The target is a STAS domain-containing protein from Streptomyces.

Target sequence: MGTRIALSPGGRAATLTVDSDIDDRARPGIESAAARLPFTVRYLTLDLARVDFVDSSLLHVLRTVDLSVSGRGGLLRVRGLRPQPSRLLTLAADLWPEARWQAYAATAGSN

Starting minibinder sequence: SDEHNFLFYPEDPGDLTEAKVAQIRAALARELKRDGRTDEAPVLEVTPNSVRVRVVPKSEAPQ

Computed backbone of the complex, before any changes:
């Protein structure tokens, strides 16, 4: 199981937990799970606490999932960044300062 | 360790320009300097569709 979904009792919040490396092979499964969330979901947490290793696929996943959630009027947050994924987001924030990479990196450090 | 081992590819594979590669290298160098890791250097392996970045000791980096 690389990706798990948990819904709040009212169905307005969901947590998408990734339990694998995030690379090009994992990307379709994560994006598909987000796309299948019920339209009642307005608050999505992407939980990366178990992800040790990512390539730039993480950036593509975040962009796609954020667009999907914000397109329905919802909000995406990231929770739990291990050192390597955190370094990637820091690099991305340096390269694209107007994108949301710094925001994800800053808030994901809190449990 | 593996924390600086990234395979970096754009959504549009043909958009990986020399300018973008230079930006990636400079950003890694800034990160190393900020973290006090002055004896290390970024190494980039570029293909038409991707760049792999790693950080190595300067003694092992190409000139």
């Amino acid at each position: 199981m690389g990706t798990r979904i948990a819904l709040s009792p009212g169905g307005r919040a969901a947590t998408l937990t990734v339990d694998s490396d995030i690379d090009d092979r994992a990307r379709p499964g994560i994006e598909s799970a987000a796309a299948r969330l019920p339209f009642t979901v307005r608050y999505l947490t992407l939980d990366l606490a178990r992800v040790d290793f990512v390539d730039s696929s993480l950036l593509h996943v975040l962009r796609t999932v954020d667009l999907s959630v914000s397109g329905r009027g919802g909000l995406l947050r990231v929770r739990g960044l291990r050192p390597q994924p955190s370094r990637l987001l820091t690099l991305a924030a340096d390269l694209w300062p107007e994108a949301r990479w710094q925001a994800y990196a800053a808030t994901a450090g809190s449990n | 360790s593996d924390e600086h081992n990234f395979l970096f590819y754009p959504e549009d594979p043909g958009d990986l320009t020399e300018a973008k590669v230079a930006q990636i290298r400079a950003a890694l160098a800034r990160e190393l300097k900020r973290d006090g890791r002055t004896d290390e250097a970024p190494v980039l392996e570029v293909t038409p569709n991707s760049v792999r970045v790693r950080v190595v000791p300067k003694s092992e980096a190409p000139q």

All structures and binding effects here are computed estimates, and it would take experiments to confirm them.

What is modeled first is F6L, and it appears to impair binding severely. Phe6, on the binder's first strand, rests against the target's Gln84, Arg87, Leu88 and Leu91. With leucine there, the binder can't be placed reliably on the target. Leucine is still hydrophobic, so the likely problem is losing the broad ring that spans this patch.

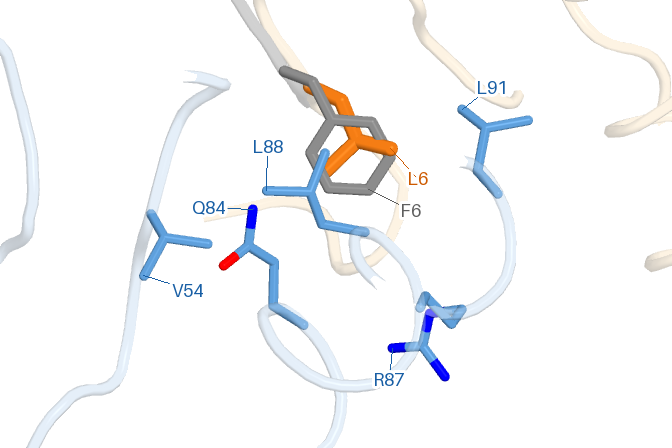
F6L beside target Val54, Gln84, Arg87, Leu88 and Leu91, with the old side chain gray, the new one orange and the target's residues blue. Each close-up shows one of several predicted models, with close polar atoms joined by dashes; the text goes by what most predictions agree on, which may be fewer bonds.

As for Q23N, the starting binder is predicted to end up binding worse. Gln23, on the binder's first helix, only grazes target Leu95. Asparagine keeps the amide on a shorter arm, yet the binding mode becomes uncertain. So faint a contact doesn't explain that.

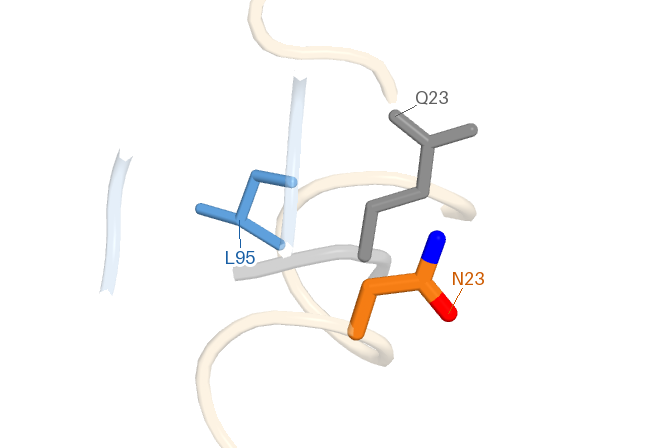
Q23N with target Leu95.

In silico, P10N should raise affinity for the target. Neither proline nor asparagine makes a lasting contact from this binder loop, so the effect is probably indirect, perhaps through a freer backbone. Binder Lys20 now lies against target Trp96 and hydrogen bonds to the Leu95 backbone. Meanwhile, binder His4 leaves Arg87, and binder Tyr9 gives up hydrogen bonds to Ser57 and His60. This becomes the best design so far.

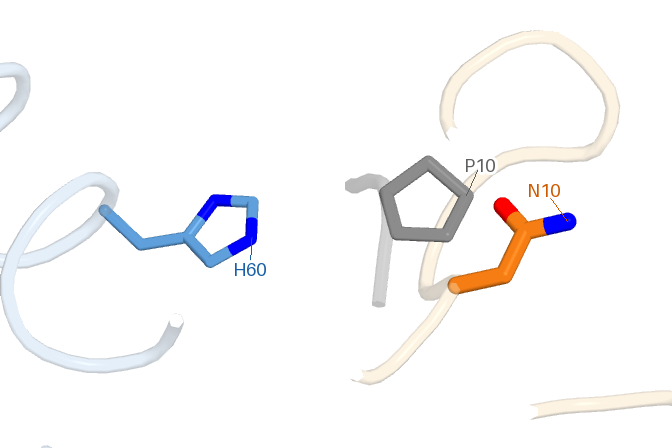
P10N with target His60.

The next design adds Y9R, which appears to weaken modeled binding drastically. Tyr9, on the binder's strand, sits against target Asp55 and hydrogen bonds through its backbone to Ser56. Arginine might seem a natural partner for an aspartate, but no dependable complex emerges to show what it does here. Tyr9 stays.

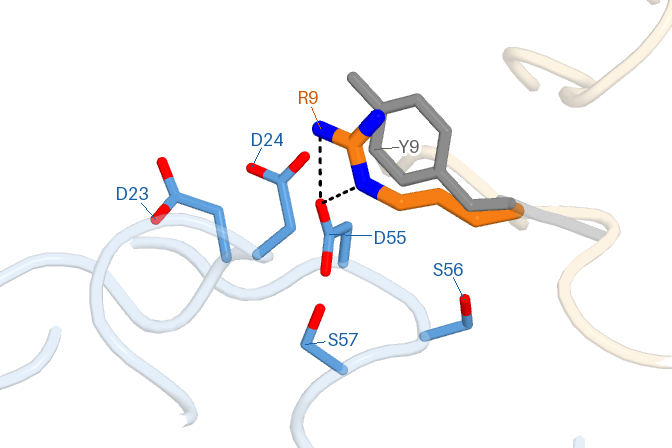
Y9R among target Asp23, Asp24, Asp55, Ser56 and Ser57.

With Q23E, the P10N binder is predicted to end up binding far worse. The mutation puts a negative charge on a helix residue that just brushes target Leu95, and the binder's placement becomes unreliable. The contacts offer no clear reason.

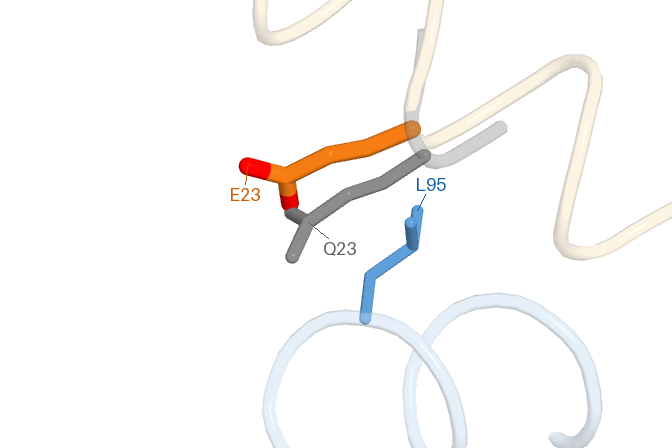
Q23E with target Leu95.

In silico, E31L on the same background should lower affinity sharply. Glu31, on the binder's helix, forms a salt bridge with target Arg87, which leucine cannot do, and the mutant has no well-defined position on the target. This version of the binder may rely on that charge pair to settle in place, so Glu31 is retained.

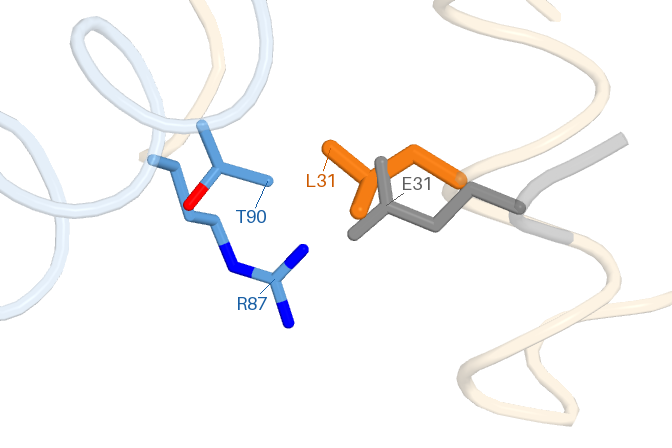
E31L near target Arg87 and Thr90.

What is modeled in this case is F6V+R30T, and it appears to impair binding greatly. The binder loses both the ring covering target Gln84, Arg87, Leu88 and Leu91 and the salt bridge from its helix to target Asp94. No trustworthy arrangement results. Shrinking Phe6 again would fit with F6L, but the two mutations can't be separated here.

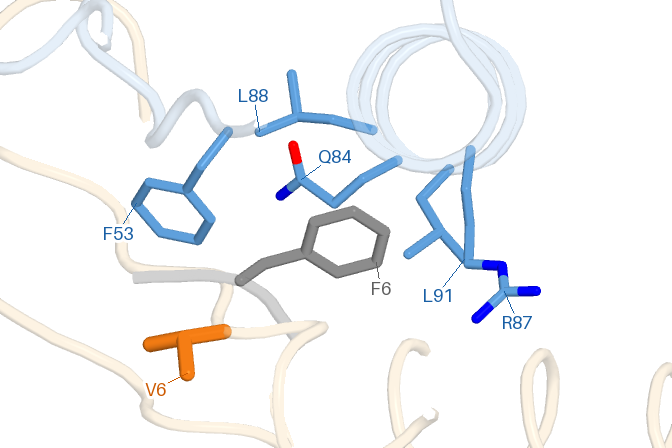
F6V, from the paired design, with target Phe53, Gln84, Arg87, Leu88 and Leu91.

As for P13V, the binder is expected to end up binding far better. Pro13 makes no consistent contact from its loop, whereas Val13 nestles against target Trp96 and hydrogen bonds to it through the backbone. A branched hydrophobic side chain suits the indole ring, and replacing proline also frees the backbone, so both may help.

The neighbors adjust too. Binder Asp12 hydrogen bonds to the target's Ser57 backbone, Leu7 meets target Asp55, and His4 returns to Arg87, while binder Phe6 and Glu11 lose their packing with Gln84 and His60, respectively. P10N+P13V is now the best design so far.

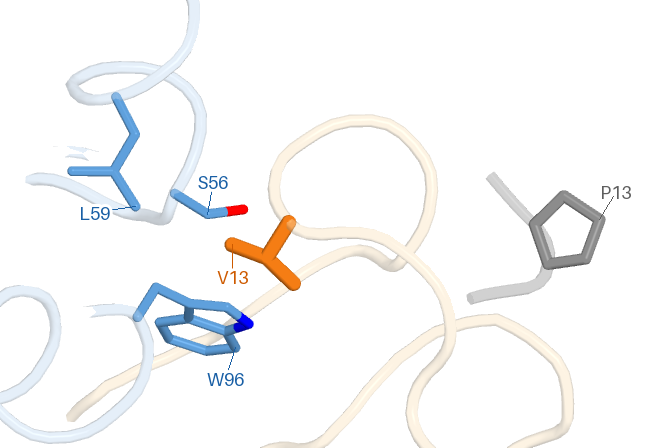
P13V with target Ser56, Leu59 and Trp96, with the old binder superimposed on the new pose.

In silico, D2H+Q23K should reduce affinity substantially. Before and after, binder position 2, in the N-terminal loop, only skims target Gln84, and position 23 only skims Leu95. Elsewhere, binder Phe6 regains Gln84, but Val13 loses its hydrogen bond to Trp96 and Lys20 lets go of Leu95 and Trp96. That loosening may contribute, though neither mutation can be singled out, and both are dropped.

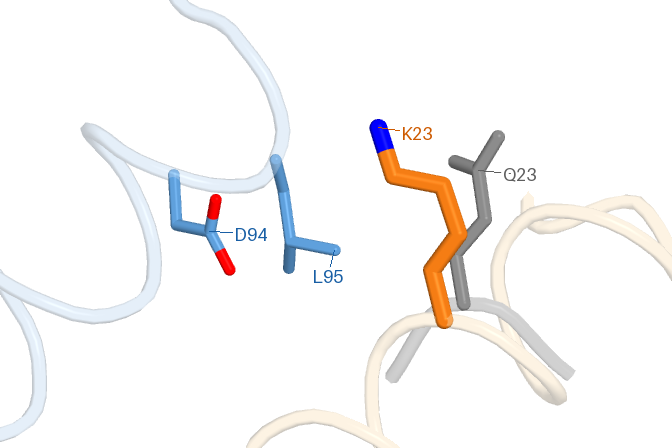
Q23K, from the paired design, with target Asp94 and Leu95.

Modeled next is D2P, which appears to leave binding essentially unaffected. Proline, like aspartate, hardly reaches target Gln84. The neighboring binder residue, Glu3, loses its salt bridge to Arg87 at no apparent cost, which suggests that this charge pair alone isn't critical. With nothing gained, Asp2 stays.

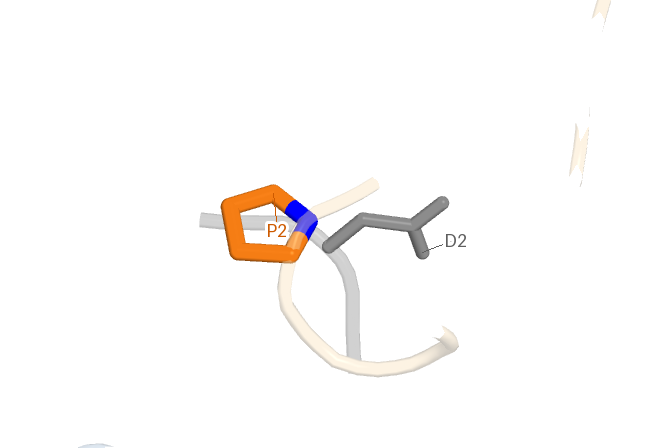
D2P, with no target residue near enough to be drawn.

With Y9L, the binder ends up with weaker predicted binding. Leucine preserves the backbone hydrogen bond to target Ser56, and binder Leu7 adds one there, while Phe6 picks up Gln84. However, binder Val13 loses its hydrogen bond to Trp96, and binder Asp12 comes close to the similarly charged Asp55. A purely nonpolar side chain may be a poor match for this acidic part of the target. The mutation isn't kept.

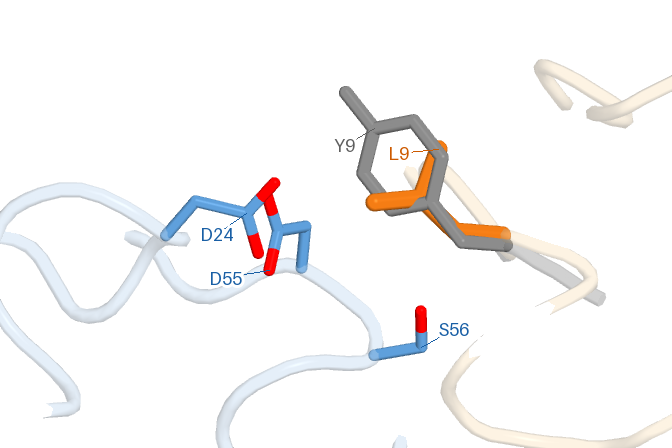
Y9L near target Asp24, Asp55 and Ser56.

In silico, Y9R, now on P10N+P13V, should not appreciably alter affinity. This time the binder has a defined position, with Arg9 keeping the backbone bond to target Ser56 and forming salt bridges with Asp24 and Asp55. Those gains may be offset by binder Phe8 leaving Leu88 and by the cost of taking charged groups out of water. Val13's hydrogen bond goes here too, so its loss alone is unlikely to explain Y9L. Tyr9 remains.

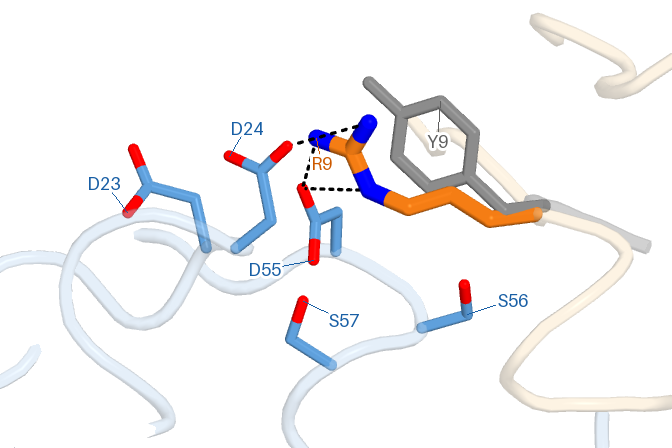
Y9R among target Asp23, Asp24, Asp55, Ser56 and Ser57.

What is modeled in this case is E31L on P10N+P13V, and it appears to enhance binding. The salt bridge to target Arg87 gives way to nonpolar contact, which arginine's long aliphatic stem can provide, and binder Ala27 settles against Asp94 and Leu95. The gain comes despite losing Val13's hydrogen bond and Lys20's contacts, and despite binder Asp12 approaching Asp55.

The only difference from the earlier E31L design is P13V. Plausibly, once Val13 helps hold the binder in place, the charge pair is dispensable and closer helix packing pays off. P10N+P13V+E31L becomes the best design so far.

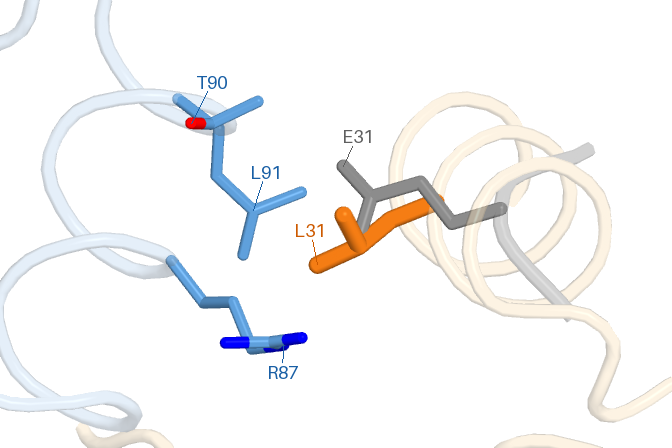
E31L with target Arg87, Thr90 and Leu91.

As for Q23E on this background, the binder is predicted to bind about as well as before. Glutamate grazes target Leu95 just as glutamine does, and binder Lys20 regains Trp96. The earlier penalty therefore seems to depend on the rest of the binder. Gln23 is retained.

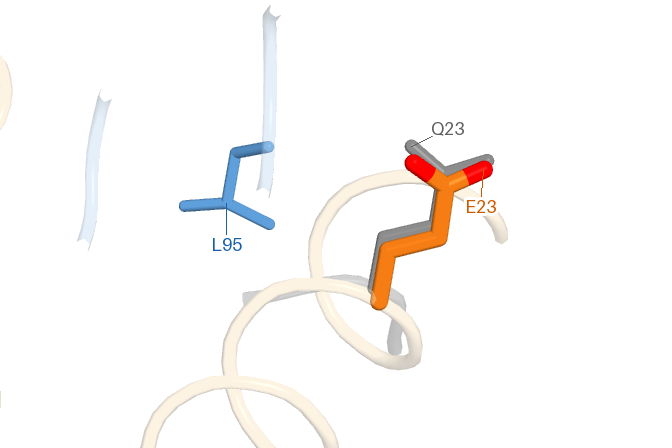
Q23E with target Leu95.

In silico, adding Y9R to P10N+P13V+E31L should leave affinity about where it is. Tyrosine's contact with target Asp55 is exchanged for salt bridges to Asp24 and Asp55, the backbone bond to Ser56 persists, and binder Lys20 recovers Leu95 and Trp96. Again, well-matched charges bring no net benefit, perhaps because water already satisfies them. The mutation isn't carried forward.

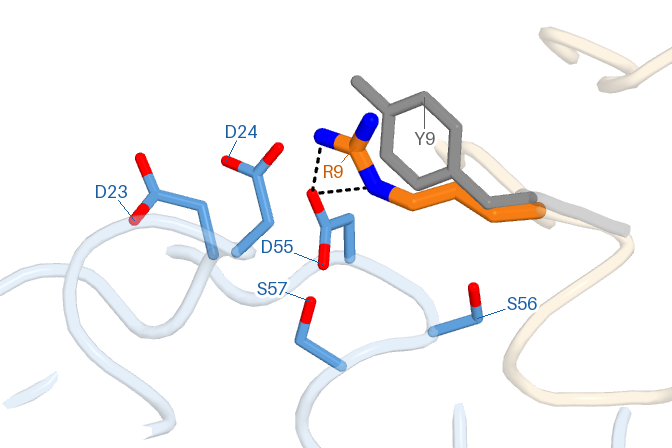
Y9R among target Asp23, Asp24, Asp55, Ser56 and Ser57.

The next modeled mutation is E3L, and it appears to impair binding heavily. Glu3, in the binder's N-terminal loop, lies along target Pro83, Gln84 and Arg87 and forms a salt bridge with the arginine. Leucine makes only glancing contact with Gln84 and Arg87. Binder Leu7 also loses Asp55, although Lys20 regains Trp96. Since D2P tolerates losing the salt bridge, the damage probably reflects losing the close fit as well. Glu3 stays.

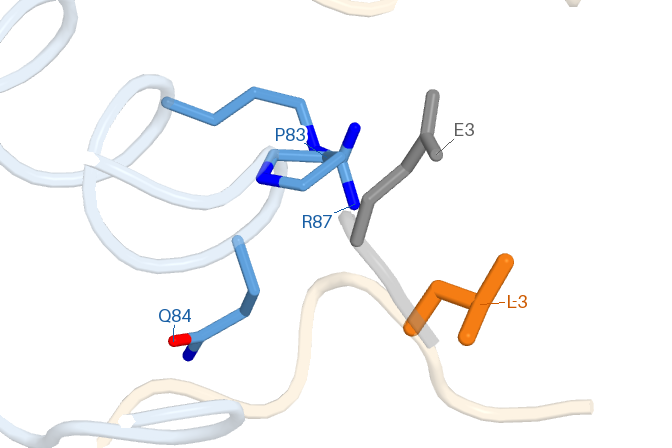
E3L with target Pro83, Gln84 and Arg87.

With N5R+L28V, the binder is expected to end up binding better. Arg5, just before the strand, keeps asparagine's backbone hydrogen bond to target Gln84 and adds contact with Phe53, an aromatic partner that suits its long chain and flat cationic tip. On the helix, Val28 sits against target Leu91, which the larger Leu28 scarcely reaches. Binder Lys20 recovers Leu95 and Trp96, while Ala27 loses Asp94. Either mutation could be responsible, and both are kept.

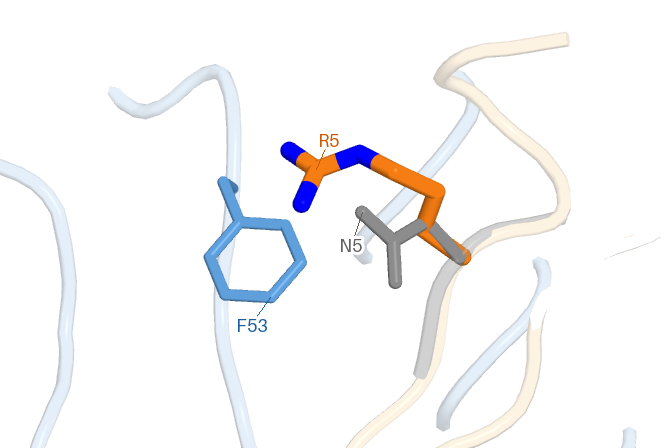
N5R, from the paired design, with target Phe53.

The best design overall is thus N5R+P10N+P13V+L28V+E31L. It is predicted to bind far better than the starting binder, with a confidently modeled interface.

Final sequence: SDEHRFLFYNEDVGDLTEAKVAQIRAAVARLLKRDGRTDEAPVLEVTPNSVRVRVVPKSEAPQ

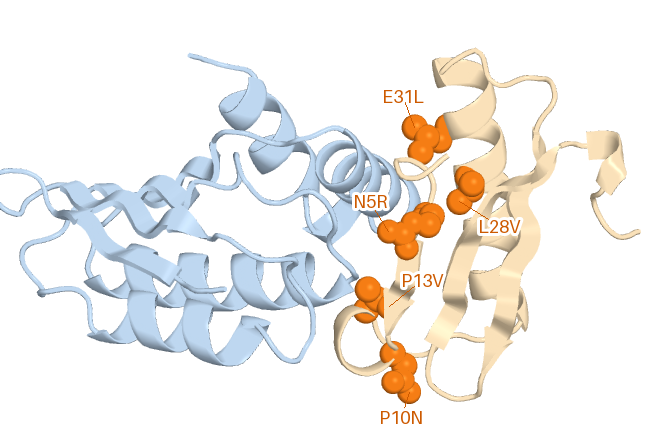
The whole final complex, with the target pale blue, the binder pale orange and the side chains that differ from the start shown as orange spheres.

For this target, the predictions favor broad nonpolar coverage of Leu88, Leu91, Leu95 and Trp96. That means a large aromatic at binder position 6, supported by Phe8, and a small hydrophobic residue at 13 against Trp96. On the helix, Ile24, Ala27 and Val28 cover Leu95 and Leu91, and leucine at 31 is favored only once Val13 is present. Asparagine is preferred to proline at 10, apparently for indirect reasons.

Around that core, the modeled strand pairs its backbone with target Ser56, and binder Glu3 fits against Pro83, Gln84 and Arg87. Binder Arg5 meets Phe53, while Arg30 and Asp35 pair with Asp94 and Arg87, though none of these three is tested alone.

The predictions argue against shrinking Phe6, putting leucine at 3 or 9, or changing Gln23, where no tested replacement helps. Added salt bridges from position 9 bring no computed gain over tyrosine, and the same mutation can fare very differently as the rest of the binder changes.